The starting design is a 73-residue, three-helix minibinder set against methionine synthase from Thermotogota, possibly a single domain of the enzyme.

Target: MSLSIQMRETIGNMHLRGVDSIDPFLFHRTDLTSELIALGFLPTSFHSTSSVTVFVSTLGIRIDEEIQRDFVEGRTLEGLLLDAWASEAIEAINDLFDAYIRENRSGTRRFSPGYGDVDIRKNHDILGYLTSEALTQGGCPLSHRISVNPSTGIMIPRKTTIAMIGWFS

Starting design: MNVLELIKRIFRSLGSDEAKEEMREAFKEAEKKQDEKAWYIFTKRFKKVFKKLLNDQYEKVMEEEEEEEEEEE

In silico complex, binder last:
Amino acid sequence: MSLSIQMRETIGNMHLRGVDSIDPFLFHRTDLTSELIALGFLPTSFHSTSSVTVFVSTLGIRIDEEIQRDFVEGRTLEGLLLDAWASEAIEAINDLFDAYIRENRSGTRRFSPGYGDVDIRKNHDILGYLTSEALTQGGCPLSHRISVNPSTGIMIPRKTTIAMIGWFS
Amino acid sequence: MNVLELIKRIFRSLGSDEAKEEMREAFKEAEKKQDEKAWYIFTKRFKKVFKKLLNDQYEKVMEEEEEEEEEEE
């Protein structure tokens, strides 16, 4: 009965804590490219598309709080594992949504601010674009779940993605 | 195999056709309740299905890892 057993317990605790702590959420919006160009957040490569799907996804704040608590209380290994787990979890949500929305469509690769010719601070502009429509849908306001620092483009919760997919028809 | 690779295996298994189909139904349910331009993916069902898939894949990957260790020894 060795380190393998103790490591299995550590991994099991990481997984259980991760699953219990996430509150996954995604909102997406699609508009004609011609209507989005003036908003100033599309990459130049999207100007040849017909429409753009813009989305935000998050694991919520509780998983951030759990990771921070591990580090503050000196559980560095546990915090690193939970952080890695959470990074893979948000990417899995993004990949599952990408596969869903892309079905039977020709589009660009997924694009996020901070790459190419779109500054990461455009995350703030994009959240504003999404937030106005979210409120008209009668759901929870996105500003209660996600915030973006306009000076840095940094998002809270930290396991949050803003991304776009351009469609060619 | 190290722990980071085990984590990646858990989540890569969500790329299976079975997992995609179950998540597809959760996404479709959310879209039925909104106009054609904007969609929430925010339901108890979405959260429940995603968490169930994670637990199923965790159990599968940890069983596979245990079998691989036995074969090496």

All structures and binding effects here are computed rather than measured, and may be mistaken.

In the binder's first helix, Val3, Ile7 and Phe11 lie along a helical surface that includes target Ile11 and Trp85. In the second, Met23 and Phe27 meet the hydrophobic patch around target Leu96. The third brings Phe46, Phe50 and Leu54 to target Pro24, Ile93 and Val19, respectively. Each design alters the reference, meaning the best binder so far, and its replacements carry forward only if it becomes the new reference.

What does Glu66Tyr/Glu69Gln do to binding?

Prediction: The design ranks about level with the start. Binder position 66 only grazes target Arg8 with either side chain. Gln69 gives up a salt bridge to that arginine and rests against target Ser2, suggesting that the bridge contributes little.

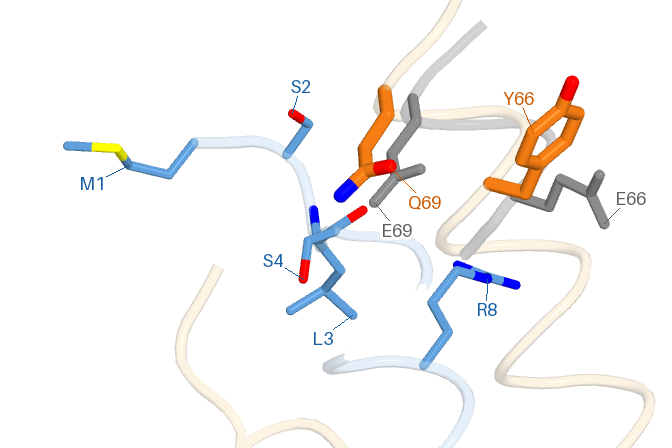
Glu66Tyr/Glu69Gln near target Ser2 and Arg8, with old side chains gray, new ones orange and target residues blue. In every panel, a dashed line is a polar contact in that particular model; the discussion ignores those that don't recur across predictions.

How does Met23Lys/Glu65His fare?

Prediction: It is predicted to bind far more weakly. Lys23 still meets target Leu96, while His65 moves from the edge of target Arg8 to Leu3. A likely cost is stripping water from a charged lysine beside a hydrophobic surface, though neither replacement is tested alone.

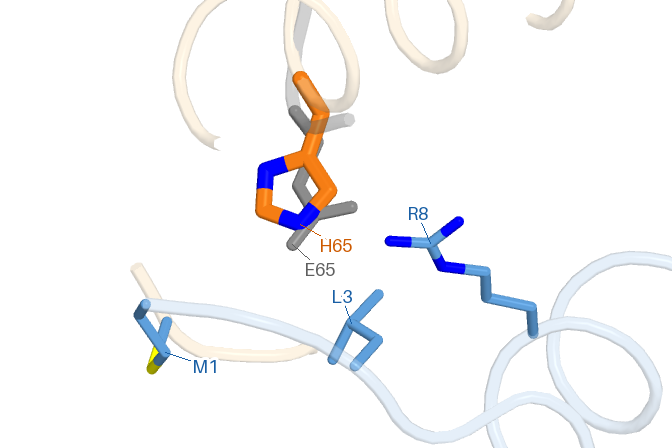
Glu65His beside target Met1, Leu3 and Arg8.

What follows from Phe11Leu/Gln57Ala?

Prediction: The modelled interaction gets stronger, and this becomes the reference. Leu11 keeps target Trp85, Glu88 and Ala89 but leaves target Ala92 to binder Leu14, while binder Arg12 gains a salt bridge to target Glu88. The smaller side chain may let the helix settle. Position 57 has no lasting target contact before or after, but alanine could help by favoring a helix.

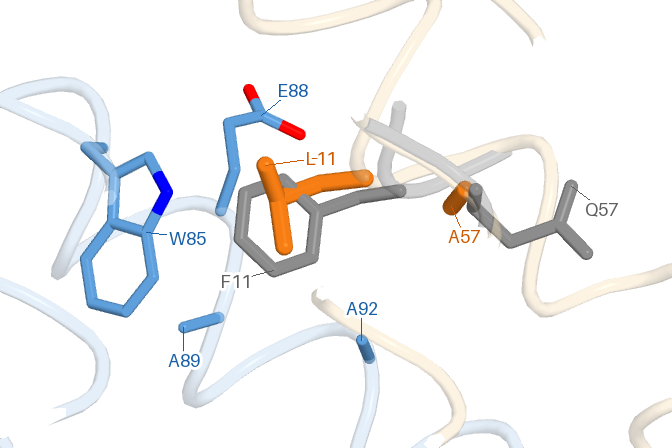
Phe11Leu/Gln57Ala, shown with target Trp85, Glu88, Ala89 and Ala92.

How does Tyr40Lys/Phe46Leu compare with this new reference?

Prediction: It ranks better and becomes the reference in turn. Where Phe46 reaches only target Pro24 in the preceding design, Leu46 also reaches target Phe25 and Ile93, so a branched side chain may fit this nonpolar patch better than a flat ring. Lys40 drops the tyrosine's faint contacts, and binder Glu36 gains a backbone hydrogen bond with target Gly138. Either replacement could contribute.

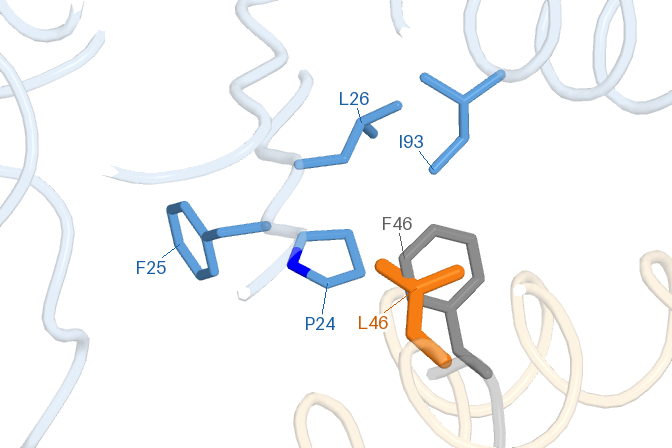
Phe46Leu among target Pro24, Phe25, Leu26 and Ile93.

What is the effect of Val3Tyr/Leu6Ile?

Prediction: Modelled binding hardly changes. Tyr3 keeps the valine's partners and adds target Thr10, while Ile6 sits more fully against target Leu3 and Ile11. The added contact brings no evident benefit.

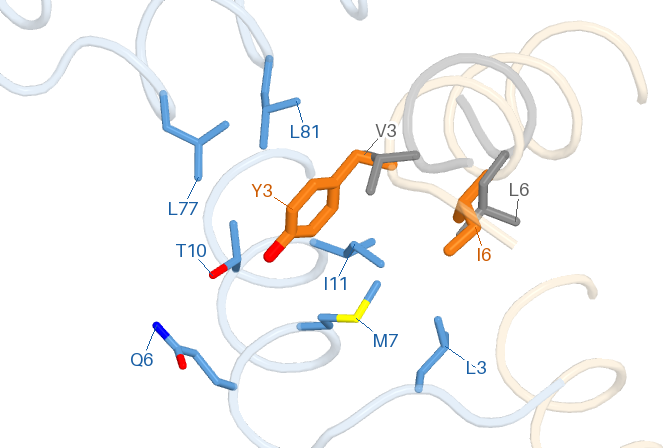
Val3Tyr/Leu6Ile with target Leu3, Met7, Thr10, Ile11 and Leu81.

What happens with Lys47Asp/Leu54Gly?

Prediction: The pair is predicted to weaken binding. Asp47 loses the lysine's salt bridge to target Asp23 and its contact with target Pro24. Gly54 makes a backbone hydrogen bond to target His15 but has no side chain to cover target Val19 and Trp85. Both losses plausibly matter, and glycine may also loosen the helix.

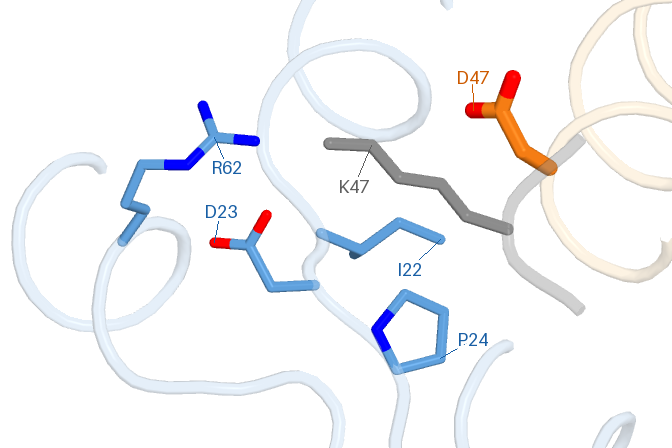
Lys47Asp near target Asp23, Pro24 and Arg62.

Where does Asp35Met/Leu54Trp rank?

Prediction: It ranks far worse. Trp54 meets target Ile11 and His15 instead of Val19 and Trp85, and the binder's first helix loses contact with target Ala84 and Ala89. The large ring may be forcing the binder into a different position. Met35 also loses the aspartate's light touch on target Gly138, so the cause is not isolated.

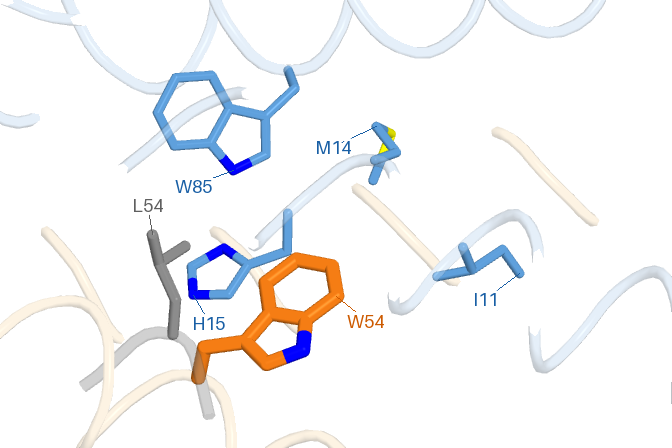
Leu54Trp near target Ile11, His15 and Trp85, with the old binder overlaid on the new pose.

How does the interface respond to Arg24Lys/Phe42Tyr?

Prediction: The ranking stays much the same. Lys24 remains against target Tyr100 and adds a salt bridge to target Glu103. Tyr42 keeps target Phe25 and hydrogen-bonds to the backbone of target Leu26. These polar bonds may merely replace ones made with water.

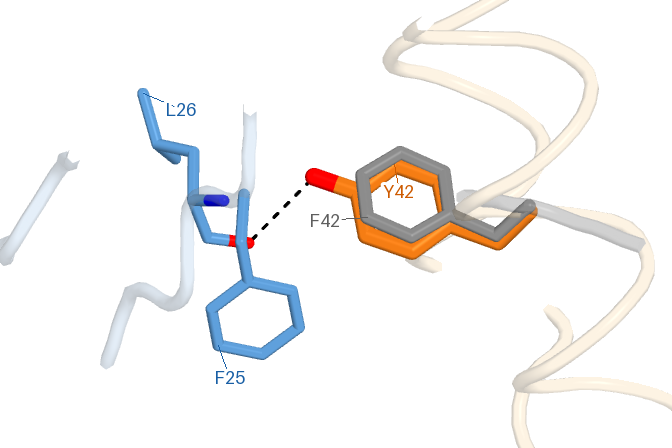
Phe42Tyr beside target Phe25 and Leu26.

What comes of Val3Tyr/Glu69Leu?

Prediction: It comes out roughly even with the reference. Tyr3 again adds target Thr10. Leu69 loses the salt bridge to target Arg8 and a hydrogen bond to the backbone of target Leu3, which suggests that these links near the binder's end are dispensable.

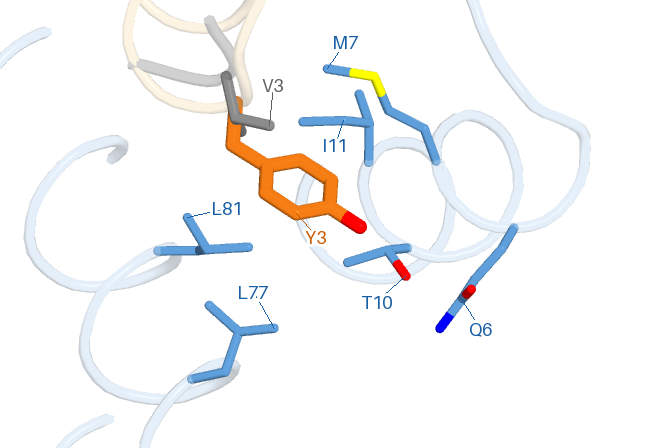
Val3Tyr with target Met7, Thr10, Ile11 and Leu81.

How does Asp35Ser/Trp39Met compare?

Prediction: The modelled interaction gets much weaker. Binder Trp39 spans target Phe25 and Phe27 and the stretch from Gly139 to Pro141, whereas Met39 keeps only the phenylalanines. Ser35 simply trades a faint contact with target Gly138 for one with Gln137. Losing the broad ring that joins the two surfaces is the likelier cause.

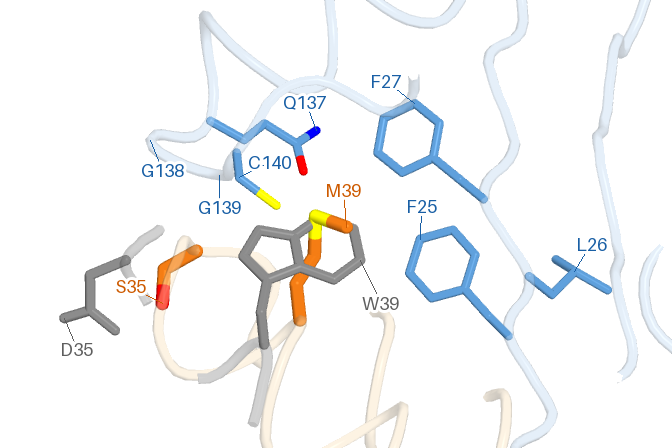
Asp35Ser/Trp39Met near target Phe25, Phe27 and Gln137 through Cys140.

What does Leu6Ile/Glu69Gln change?

Prediction: It is predicted to bind about as tightly as the reference. Ile6 firms up contact with target Leu3 and Ile11, while Gln69 keeps target Ser2 but loses the glutamate's polar bonds. As in earlier pairings, both positions appear tolerant.

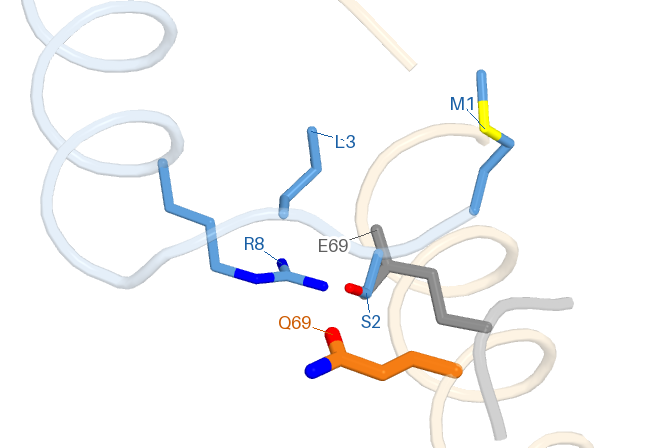
Glu69Gln beside target Ser2, Leu3 and Arg8.

Where does Tyr58Phe/Glu69Ala land?

Prediction: It ranks alongside the reference. Phe58 lies against target Gly12 and His15 just as tyrosine does, so the hydroxyl seems unnecessary. Ala69 keeps only target Ser2, again without a net penalty for the missing salt bridge.

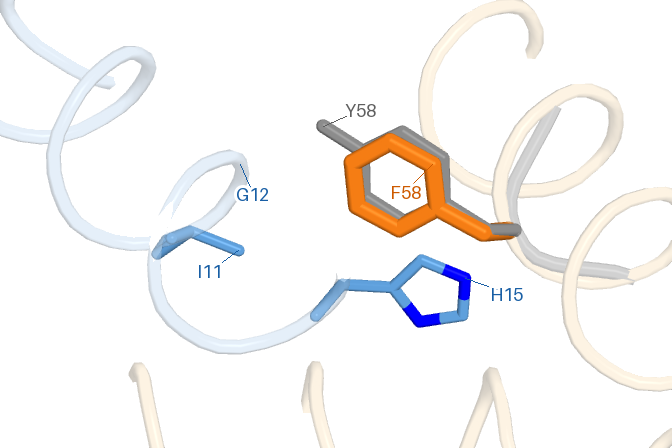
Tyr58Phe with target Ile11, Gly12 and His15.

What is the result of Leu14Ala/Glu36Arg?

Prediction: This design comes out behind. Arg36 loses the backbone hydrogen bond to target Gly138, and binder Trp39 and Phe42 lose target Phe25. Reversing the charge may shift the start of the third helix. Ala14 also gives up a slight contact with target Ala92 and could share the cost.

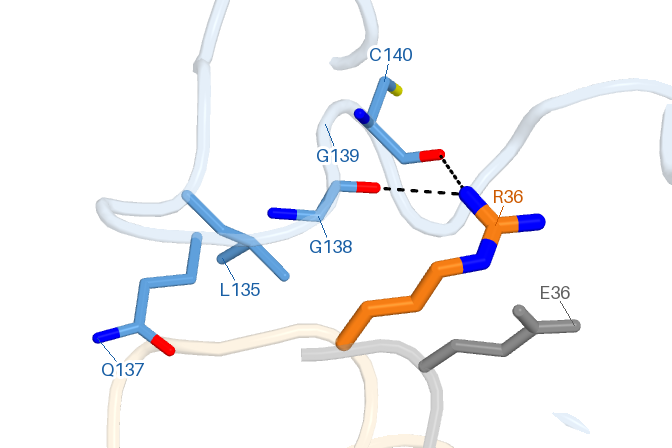
Glu36Arg near target Gln137, Gly138 and Gly139.

How does Arg12Glu/Phe27Leu fare?

Prediction: The modelled interaction is about as strong as before. Glu12 loses the salt bridge to target Glu88, and Leu27 keeps target Tyr100 but not Leu96 or Phe97. Gains elsewhere, including a salt bridge from binder Lys28 to target Glu103, may compensate, but the contacts do not clearly explain the tie.

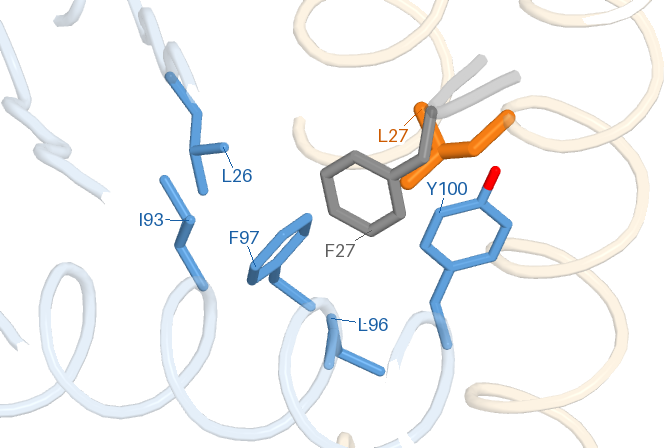
Phe27Leu among target Leu96, Phe97 and Tyr100.

What does Val3Ile/Arg24Gln do?

Prediction: Its rank is essentially unchanged. Ile3 covers target Met7, Ile11 and Leu81 as valine does, and Gln24 takes the arginine's place against target Tyr100. That contact apparently needs no positive charge.

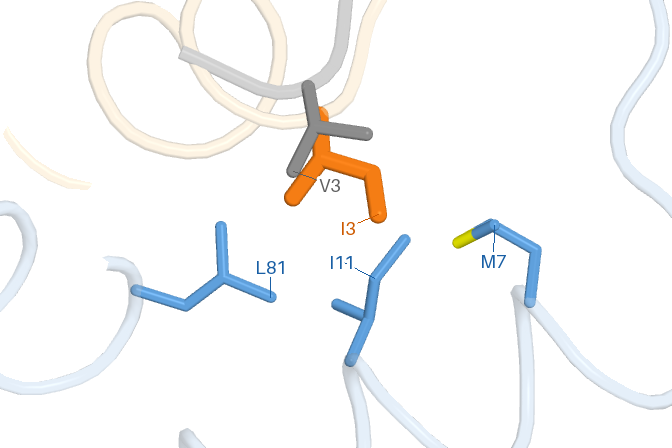
Val3Ile beside target Met7, Ile11 and Leu81.

What follows from Glu31His/Thr43Leu?

Prediction: Neither this design nor the reference comes out clearly ahead. His31 loses the hydrogen bond to target Tyr100, while Leu43 keeps target Phe25 and adds Pro141. The two effects may be small, or may cancel.

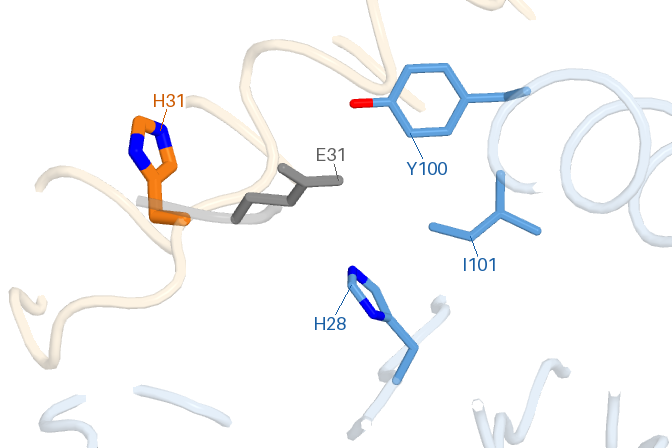
Glu31His near target His28, Tyr100 and Ile101.

What happens with Trp39Met/Lys47Val?

Prediction: The design is predicted to bind more weakly. Of the tryptophan's partners, Met39 retains only target Phe27. Val47 still touches target Pro24 but cannot form the salt bridge to target Asp23. Both positions figure in earlier setbacks, which supports their importance without separating their effects.

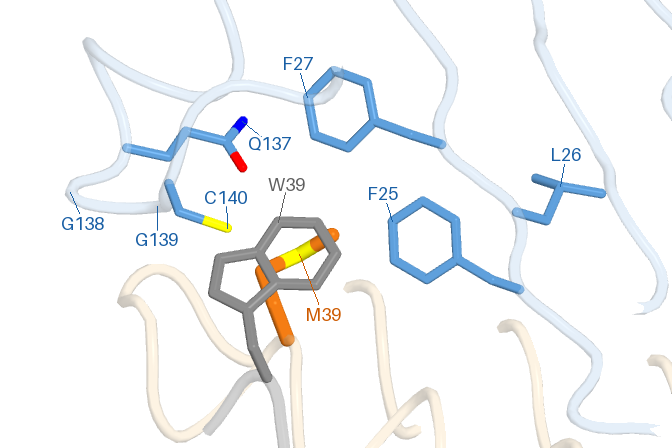
Trp39Met with target Phe25, Phe27, Gly139 and Cys140.

Where does Leu11Asn/Ala19Met rank?

Prediction: It ranks worse than the reference. Asn11 keeps target Glu88 but leaves Trp85 and Ala89, and binder Arg12 loses its salt bridge. Met19, like alanine, only skims target Leu96. The more probable cause is a polar amide where the target offers a largely nonpolar surface.

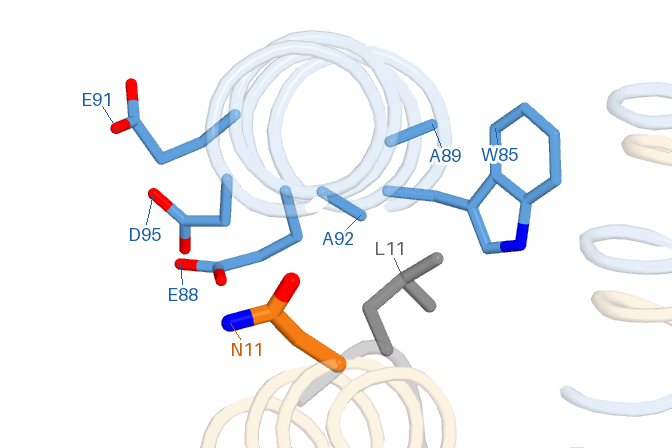
Leu11Asn near target Trp85, Glu88 and Ala89.

The best design overall carries Phe11Leu/Tyr40Lys/Phe46Leu/Gln57Ala. It ranks far better than the start, and its interface is predicted with confidence.

Final design: MNVLELIKRILRSLGSDEAKEEMREAFKEAEKKQDEKAWKIFTKRLKKVFKKLLNDAYEKVMEEEEEEEEEEE

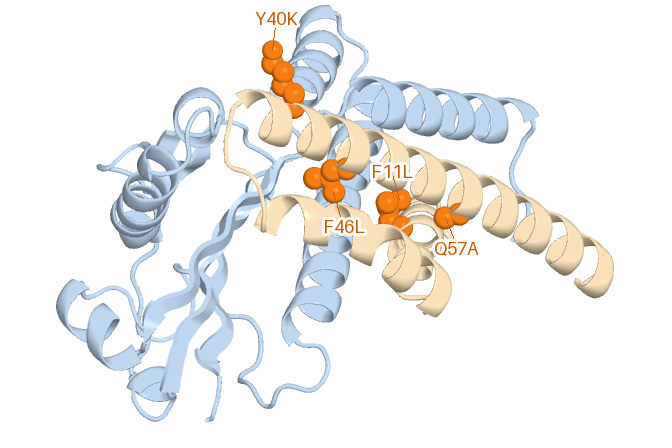
The whole final complex, with the target pale blue, the binder pale orange and side chains that differ from the start as orange spheres.

Against this target, the predictions favor a broad hydrophobic face whose side chains are sized to fit. Binder Ile7 and Leu11 cover the area around target Trp85, binder Met23 and Phe50 meet target Ile93 and Leu96, and binder Leu46 and Leu54 reach target Phe25 and Val19, respectively. Both improvements include a change from phenylalanine to leucine, although paired replacements make any single assignment an inference.

The predictions also favor a large aromatic ring at binder position 39, joining target Phe25 and Phe27 to the Gly139 loop, with binder Glu36 holding its backbone bond nearby and binder Lys47 facing target Asp23. Binder positions 3, 6, 24 and 69 tolerate the alternatives tried, and extra contacts there offer no clear gain.

What they advise against is charge or polarity at binder positions 11 and 23, a missing or oversized side chain at 54, a smaller one at 39, charge reversal at 36, and loss of the positive charge at 47.